Client: The target is a conserved archaeal protein from Sulfolobaceae: MSGLRVERLKRRGLRFLDNAKDDLKNGYYDIAIFHVEQAVQLYTKAVIFELFGKEYTIHGIRGLLSYLTKLLEENGYKELSRRIVEFTKENRDTLLGIEEAYISSRYEDIDFGRYEAESSVQTAESLIKLLDEIVDNVKLGKA

The starting antibody Fv, numbered sequentially along each chain, is: VH: QVQLVQSGAEVKKPGASVKVSCKAFGYISTKSYSHWVRQAPGQGLEWVGWISIQLGITNYAQKFQGRVTMTRDTSISTAYMELSRLRSDDTAVYYCARDKERILAMAIWGQGTMVTVSS VL: DIQMTQSPSSVSASVGDRVTIACRASESVVFEVNWYQQRPGKAPQLLIYAADDLHSGVPSRFSGSGSGTDFTLTINSLQPEDFATYYCQQDLIVPYTFGGGTKLEIK

Modelled complex:
Amino acid sequence: MSGLRVERLKRRGLRFLDNAKDDLKNGYYDIAIFHVEQAVQLYTKAVIFELFGKEYTIHGIRGLLSYLTKLLEENGYKELSRRIVEFTKENRDTLLGIEEAYISSRYEDIDFGRYEAESSVQTAESLIKLLDEIVDNVKLGKA
Amino acid sequence: QVQLVQSGAEVKKPGASVKVSCKAFGYISTKSYSHWVRQAPGQGLEWVGWISIQLGITNYAQKFQGRVTMTRDTSISTAYMELSRLRSDDTAVYYCARDKERILAMAIWGQGTMVTVSS
Amino acid sequence: DIQMTQSPSSVSASVGDRVTIACRASESVVFEVNWYQQRPGKAPQLLIYAADDLHSGVPSRFSGSGSGTDFTLTINSLQPEDFATYYCQQDLIVPYTFGGGTKLEIK
């Protein structure tokens, strides 16, 4: 798995986030949250692979972020790990809603509101920003 | 106040099926999950699975995959768990429980349903 | 599956004592641990969720702590009604496994 794979996953994740913002604008709230899930899933997986060369196969945003915290701690990045733990605790309600939207996308009409979609997009933007900061700090050798 | 009331005790032979019901009284968010947990006599708690009340989507512990079916009927606020091909080690109290919206922790529990499997 | 290991399996204590029950996850669950109390013959009751959040109506003598793999339930001033079995549970990755339980016996 090369740097090309990392860049493809990140680009695809950001495209899903852009699609989510368009869906939100057009009132397609359930689809917006589904695209948020895909954005976060792909972007977080890309970061894990970029930093540690690992792939995580369990589907679920909270599990994926937990895996990242484990890898950060095992490699001496305790403060960066704490930032993710704080993020996941502060945003637990929204993250669970995003996971629910992915699970439900396969079979059912989903009735999510504007507030849920807006919160999901905002949370995804904050997470991607945090993930970018983590990557920068690890590459600079900060613990 | 929210209350979960389960169906009565069942005695079954090996190979049979059992279906336990769990009716909710009072308001519980449709975004909560109905969980099922069992407890064999003198043993600890074992998570069986959940069903999303809003969506009908299920997730089962691998141990029960292929033998358990969870359904719900939102018109009567009732969740169901059916366990098939029963064997003696399925003898247990079966609890339903509801989380509160997006907490997952099981805040509300039914009284339990004893299922006895014996020849 | 994530295994949840509780210790001790039983403990005897006196009214007024401080009791600590440990729970260890086989993999990091970050803070996704719940604690339940089960009195004899009764359904379990939620005490603590998300490691340290006290469920509504639960006495303040109960507290939870921990992160990652190591979690603790503490009862600061044991009361006679606290005679029960206590379970931890993780809710991060399906199946949402329980610990084996800790039976608290009042001396």

Consultant: Every structure and effect here comes from computational prediction, with nothing measured.

Client: The first round changes light-chain Ser28 to Lys, Asp91 to Tyr and Ile93 to Asn. Which way does affinity move?

Consultant: Sharply downward, in the prediction. Originally, light-chain Ser28 makes a backbone hydrogen bond to target Ser66, and light-chain Asp91 makes one to target Arg62 plus a salt bridge to target Arg92. Light-chain Ile93 only grazes the surface. The variant cannot be placed reliably; losing the acid is a plausible cause, though not isolated.

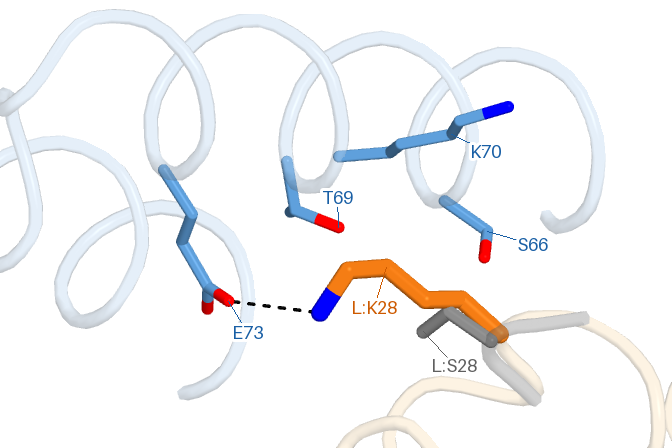
Light-chain Ser28 to Lys near target Ser66 and Lys70, with the old side chain gray, the new one orange and target residues blue. Throughout, dashed lines are the polar contacts of just the one model drawn; the description keeps to bonds found in a majority of the models.

Client: Would light-chain Phe31 to Ile compromise the binder's hold?

Consultant: Unlikely; the predicted hold stays about the same. The ring rests against target Val85, Thr88 and Lys89, and the smaller Ile keeps the latter two. New contacts elsewhere, including light-chain Val30 against target Thr88, may compensate. The starting design remains the current lead.

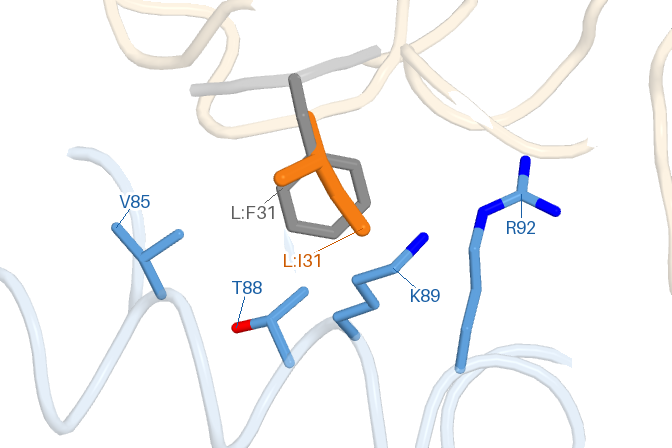
Light-chain Phe31 to Ile beside target Val85, Thr88 and Lys89.

Client: I'm considering ordering heavy-chain Ile57 to Ser and Ile103 to Trp with light-chain Phe31 to Ser. Does that bind better or worse?

Consultant: Far worse, as modelled. Heavy-chain Ile57 normally lies against target Ile103 and Ser104, while heavy-chain Ile103 makes a backbone hydrogen bond to target Arg92. The serines remove nonpolar surface, including the light-chain ring, and Trp adds bulk. Without a dependable structure, I can't apportion blame.

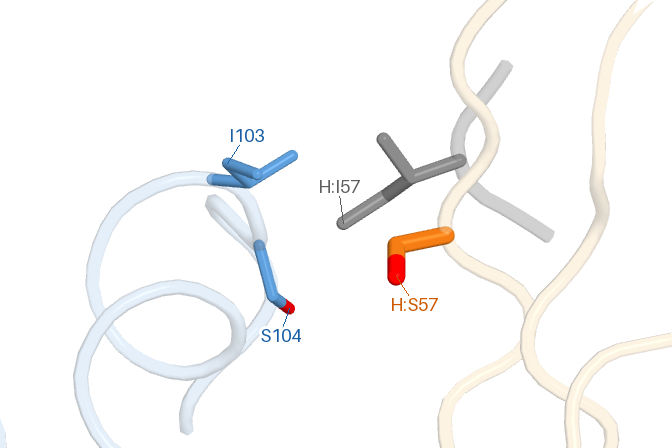
Heavy-chain Ile57 to Ser beside target Ile103 and Ser104.

Client: Where does affinity go with light-chain Ser28 to Leu?

Consultant: It is predicted to stay put. The backbone hydrogen bond to target Ser66 gives way to packing against target Lys70. Elsewhere, heavy-chain Tyr33 gains a hydrogen bond to target Glu100, while heavy-chain Lys31 loses its salt bridge to target Glu116. It looks like an even trade, and Leu is not kept.

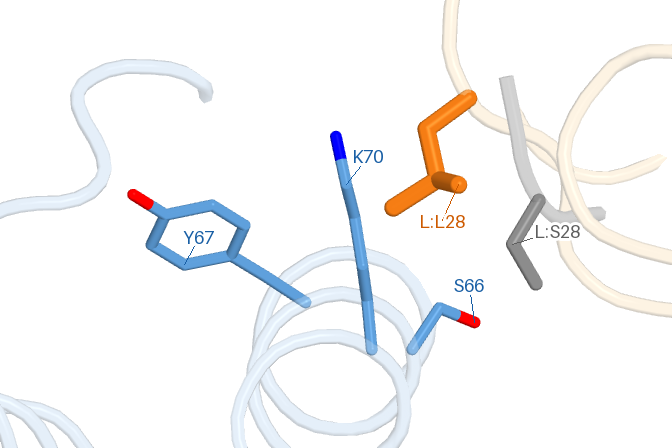
Light-chain Ser28 to Leu near target Ser66, Tyr67 and Lys70.

Client: Would heavy-chain Arg102 to Asn loosen the grip?

Consultant: Yes, the expected loss is large. Arg forms salt bridges with target Asp93, Glu100 and Glu116 and lies along Leu96 and Gly97. The variant has no trustworthy placement, but short, neutral Asn probably leaves this design poorly matched to that acidic patch.

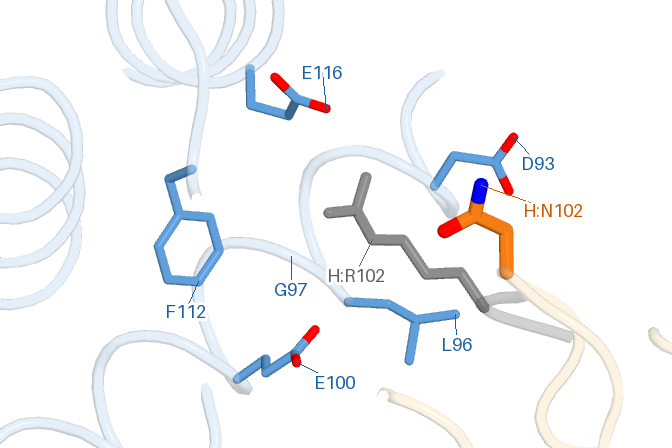
Heavy-chain Arg102 to Asn among target Asp93, Glu100 and Glu116.

Client: Is heavy-chain Ile103 to Arg, with light-chain Val29 to Ile and Val30 to His, better or worse than the current lead?

Consultant: Better; predicted binding improves, and all three carry forward. Light-chain His30 keeps Val's contacts with target Ser66 and Val85 and also reaches Thr69 and Thr88, which may suit its larger, polar ring. Light-chain Ile29 now brushes target Ser66, and heavy-chain Arg103 preserves the backbone bond to target Arg92. No single mutation can take the credit.

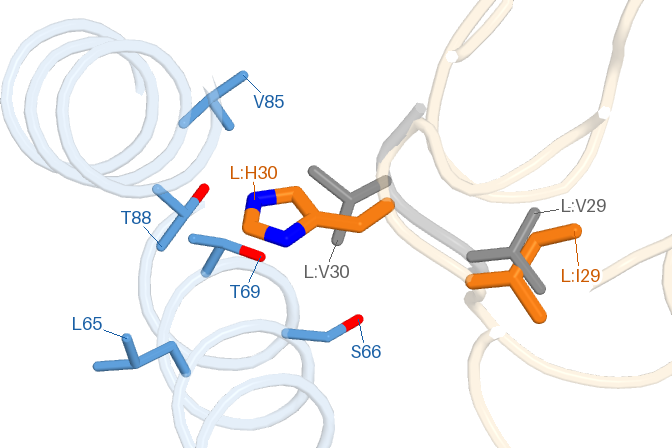
Light-chain Val30 to His and Val29 to Ile near target Ser66, Thr69, Val85 and Thr88.

Client: On this new lead, which way does light-chain Phe31 to Ile move affinity?

Consultant: Upward, in the prediction, so it joins the current lead. Again Ile gives up target Val85 and keeps Thr88 and Lys89, which doesn't explain the gain. A new salt bridge from heavy-chain Arg103 to target Asp93 may contribute. The same mutation was neutral earlier, so background matters.

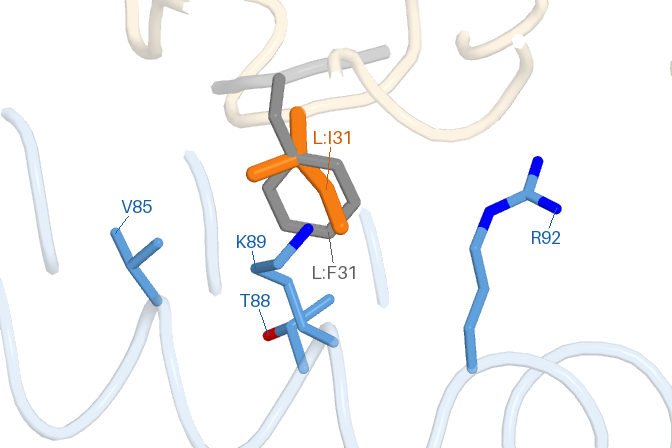
Light-chain Phe31 to Ile near target Thr88, Lys89 and Arg92.

Client: Would heavy-chain Ile57 to Val and Arg103 to Tyr, plus light-chain Glu32 to Ala, compromise the hold?

Consultant: Yes, severely, as computed. The shorter Val loses target Ile103, Ser104 and Tyr107. Tyr touches target Asp93 but forfeits both that salt bridge and the backbone bond to target Arg92. Ala drops the salt bridges to target Arg62 and Arg92. Any of these losses could matter.

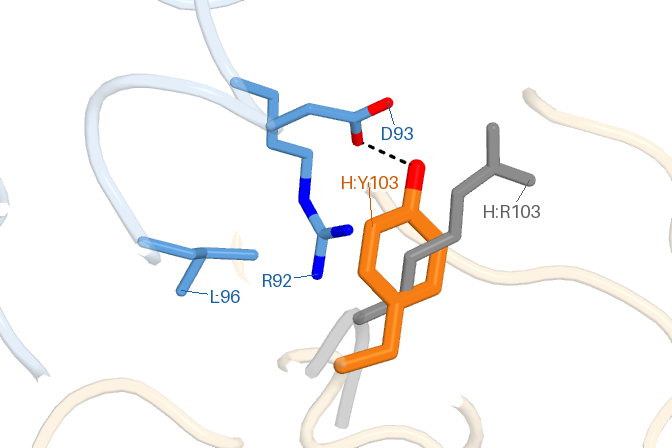
Heavy-chain Arg103 to Tyr beside target Arg92, Asp93 and Leu96.

Client: Suppose I order heavy-chain Arg103 to Asp with light-chain Glu32 to Tyr and Leu92 to Tyr. Better or worse?

Consultant: Predicted binding is far worse, with no convincing arrangement of the complex. Asp puts an acid where Arg paired with target Asp93, inviting repulsion. The tyrosines replace the acid bridging target Arg62 and Arg92 and a Leu resting on that same Arg62. I infer poorer charge matching.

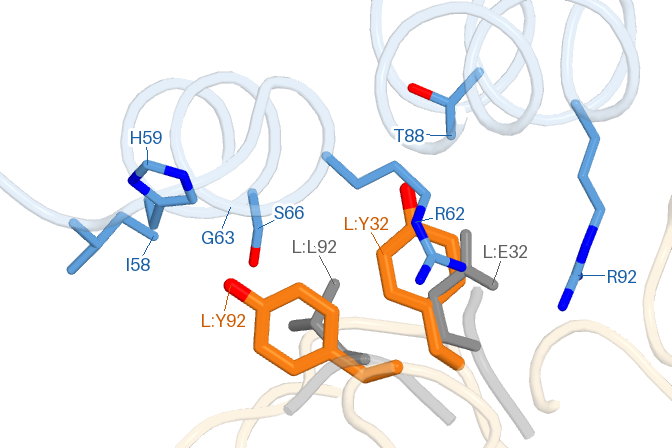
Light-chain Leu92 to Tyr and Glu32 to Tyr around target Arg62, Gly63 and Arg92.

Client: Which direction does affinity take with heavy-chain Gln54 to Asn, plus light-chain His30 to Leu and Glu32 to Arg?

Consultant: Steeply downward, as modelled, and the binder's placement is uncertain. Heavy-chain Gln54 only skims target Ile110 and Asp111, whereas light-chain His30 nestles among target residues including Leu65, Thr69 and Val85. Putting Arg opposite target Arg62 and Arg92 should turn attraction into repulsion, though this round doesn't isolate it.

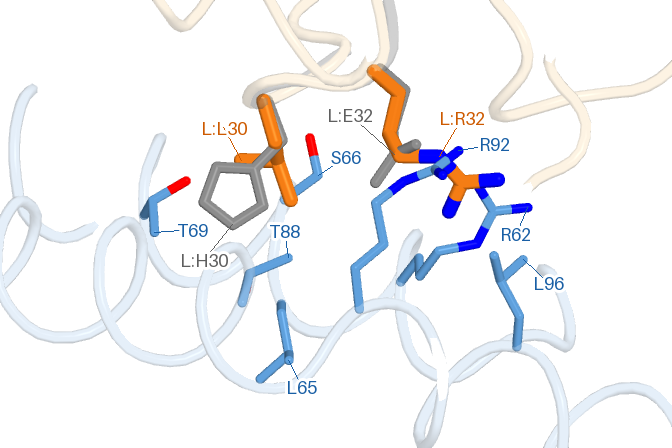
Light-chain His30 to Leu and Glu32 to Arg, overlaid on the earlier design's pose, near target Arg62, Thr69 and Arg92.

Client: Would heavy-chain Arg102 to Gln weaken the hold?

Consultant: Yes, a weaker hold is predicted. Arg bridges to target Glu100 and Glu116, while neutral Gln merely brushes target Arg92. A new salt bridge from light-chain Asp53 to target Lys89 apparently doesn't make up the difference.

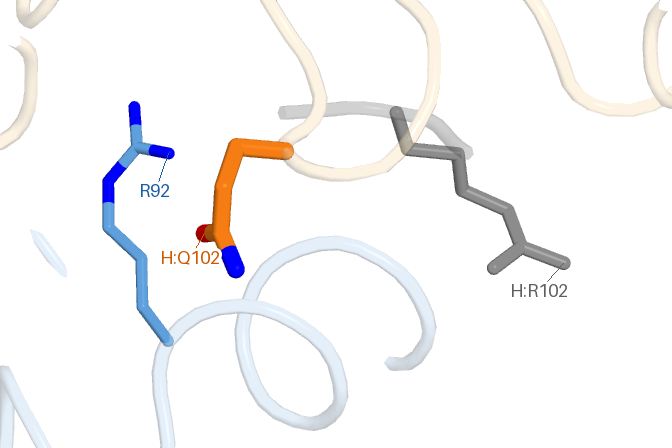
Heavy-chain Arg102 to Gln near target Arg92, with the old binder overlaid on the new pose.

Client: How does heavy-chain Tyr33 to Leu and Ile57 to Met, with light-chain Ser28 to Gly, compare with the current lead?

Consultant: Worse; computed binding drops. Leu loses Tyr's faint contact with target Glu100. Met keeps target Ile103 and Tyr107 but misses Ser104. Gly retains the backbone bond to target Ser66 but, lacking a hydroxyl, loses Ser's other hydrogen bond to it. Small losses may be adding up.

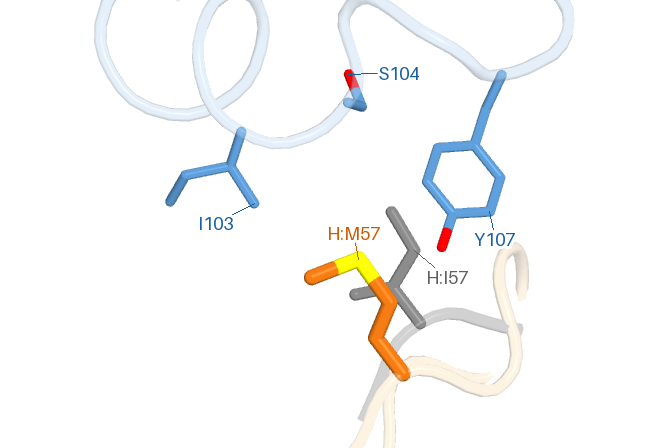
Heavy-chain Ile57 to Met beside target Ile103, Ser104 and Tyr107.

Client: What happens to affinity with heavy-chain Arg103 to Lys and Leu104 to Gly, plus light-chain Ile29 to Leu?

Consultant: It is predicted to fall. Lys keeps the charge, yet loses the salt bridge to target Asp93 and the backbone bond to target Arg92. Gly gives up packing against target Leu96 and may loosen the loop. Light-chain Leu29 grazes target Ser66 just as Ile does, so I suspect the heavy-chain pair.

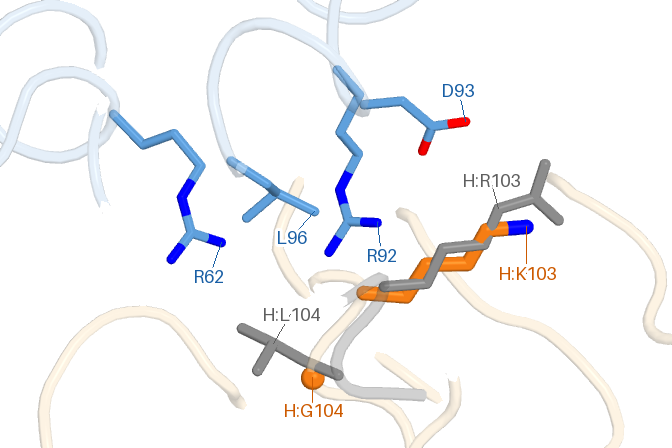
Heavy-chain Arg103 to Lys and Leu104 to Gly near target Arg92, Asp93 and Leu96.

Client: Would heavy-chain Arg102 to Lys and Met106 to Leu, with light-chain Glu32 to Asn, compromise binding?

Consultant: Yes, according to the prediction. Lys keeps the salt bridge to target Glu100 but not Glu116. Asn meets target Arg62 and Arg92 through hydrogen bonds, probably a weaker substitute for Glu's salt bridges. Heavy-chain position 106 has no lasting contact either way.

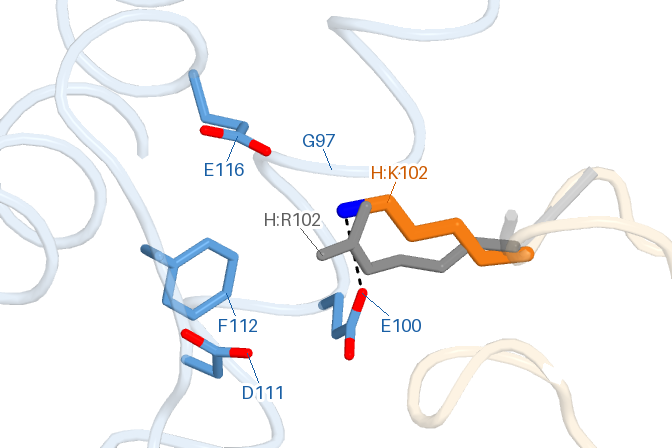
Heavy-chain Arg102 to Lys near target Gly97, Glu100 and Glu116.

Client: I'm weighing heavy-chain Ile57 to Leu and Arg102 to His, with light-chain Asp53 to Ser. Better or worse?

Consultant: Better; modelled binding improves, making this the current lead. Leu keeps target Ile103, Ser104 and Tyr107 and adds Glu100 and Ile110, suggesting a better-fitting shape. His trades Arg's salt bridges for packing and a hydrogen bond with target Arg92. Heavy-chain Arg103 now pairs with target Glu100, perhaps covering that loss. Light-chain position 53 makes no consistent contact before or after. The individual effects remain unresolved.

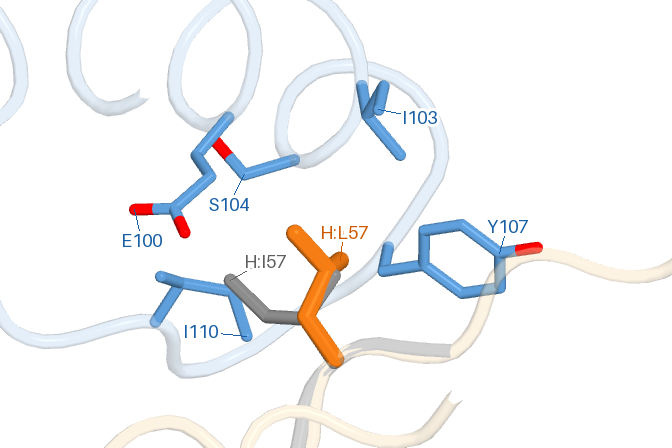
Heavy-chain Ile57 to Leu near target Ile103, Tyr107 and Ile110, with the old binder overlaid on the new pose.

Client: Which way does affinity go with heavy-chain Arg103 to Ser and Leu104 to Trp, plus light-chain Ser28 to Tyr?

Consultant: Far downward, as predicted. Heavy-chain Ser103 keeps the backbone bond to target Arg92 but loses target Leu96 and the Glu100 salt bridge. Trp presses on target Arg92, which Leu only grazed. Tyr swaps the bond to target Ser66 for one to Glu73. The binder shifts, and heavy-chain Lys31 and Tyr33 lose their acidic partners, so the new contacts seem poor compensation.

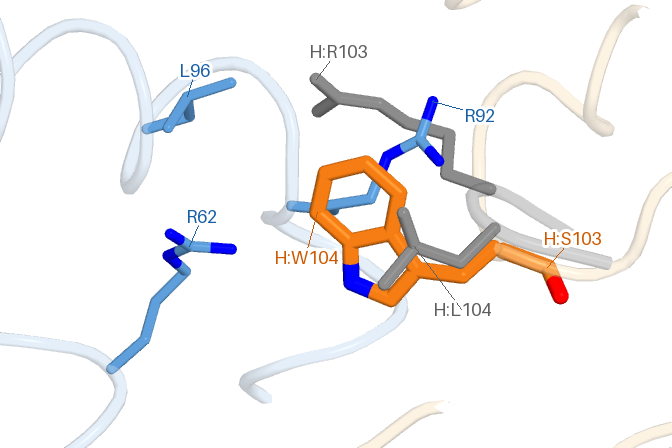
Heavy-chain Arg103 to Ser and Leu104 to Trp near target Arg62, Arg92 and Leu96, with the old binder overlaid on the new pose.

Client: Would light-chain Glu32 to Tyr alone compromise the hold?

Consultant: Yes, the predicted loss is large. Tyr lies against target Arg62 and Thr88 but cannot replace the salt bridges to target Arg62 and Arg92. The binder moves, and heavy-chain Leu57 loses target Glu100 and Ile103. This single mutation is the clearest hint that the acid anchors the complex.

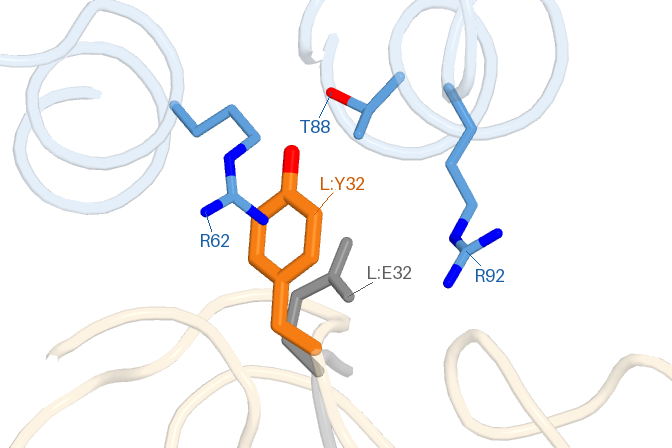
Light-chain Glu32 to Tyr beside target Arg62, Thr88 and Arg92.

Client: Which design ranks highest overall?

Consultant: The one carrying heavy-chain Leu57, His102 and Arg103 with light-chain Ile29, His30, Ile31 and Ser53. Its interface is confidently modelled, and its predicted binding is far better than the starting design's. Its sequence is: VH: QVQLVQSGAEVKKPGASVKVSCKAFGYISTKSYSHWVRQAPGQGLEWVGWISIQLGLTNYAQKFQGRVTMTRDTSISTAYMELSRLRSDDTAVYYCARDKEHRLAMAIWGQGTMVTVSS VL: DIQMTQSPSSVSASVGDRVTIACRASESIHIEVNWYQQRPGKAPQLLIYAADSLHSGVPSRFSGSGSGTDFTLTINSLQPEDFATYYCQQDLIVPYTFGGGTKLEIK

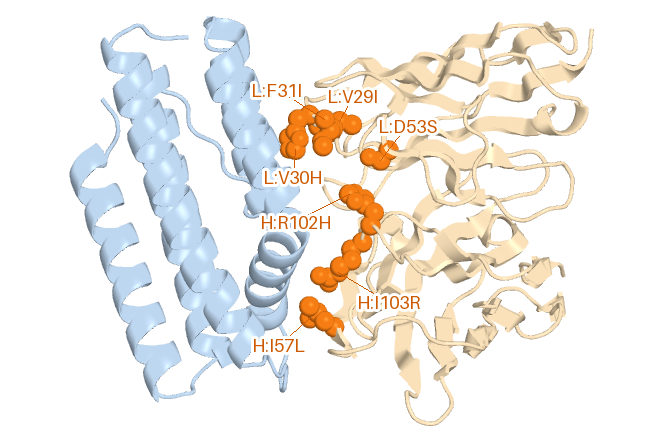
The whole final complex, target pale blue and binder pale orange, with side chains that differ from the start as orange spheres.

Client: So what does this target want from a binder?

Consultant: The predictions favor acids facing target Arg62 and Arg92, supplied by light-chain Glu32 and Asp91. Every variant replacing either fares worse, although only Glu32 is changed alone. For the target's acidic patch, they favor heavy-chain Arg103 and Tyr33 at target Glu100, and heavy-chain Lys31 at target Glu116. Heavy-chain position 102 takes Arg or, with its companion mutations, His.

Around those charges, they favor close packing: heavy-chain Trp50, Leu55 and Leu57 along target Ile103 to Phe112, light-chain His30 at target Ser66, and light-chain Ile31 at target Lys89.

They argue against removing or reversing the light-chain Glu32 charge, and against Asn or Gln at heavy-chain 102. Combinations that shrink heavy-chain 57, replace heavy-chain Arg103, or put Gly or Trp at heavy-chain 104 also look best avoided.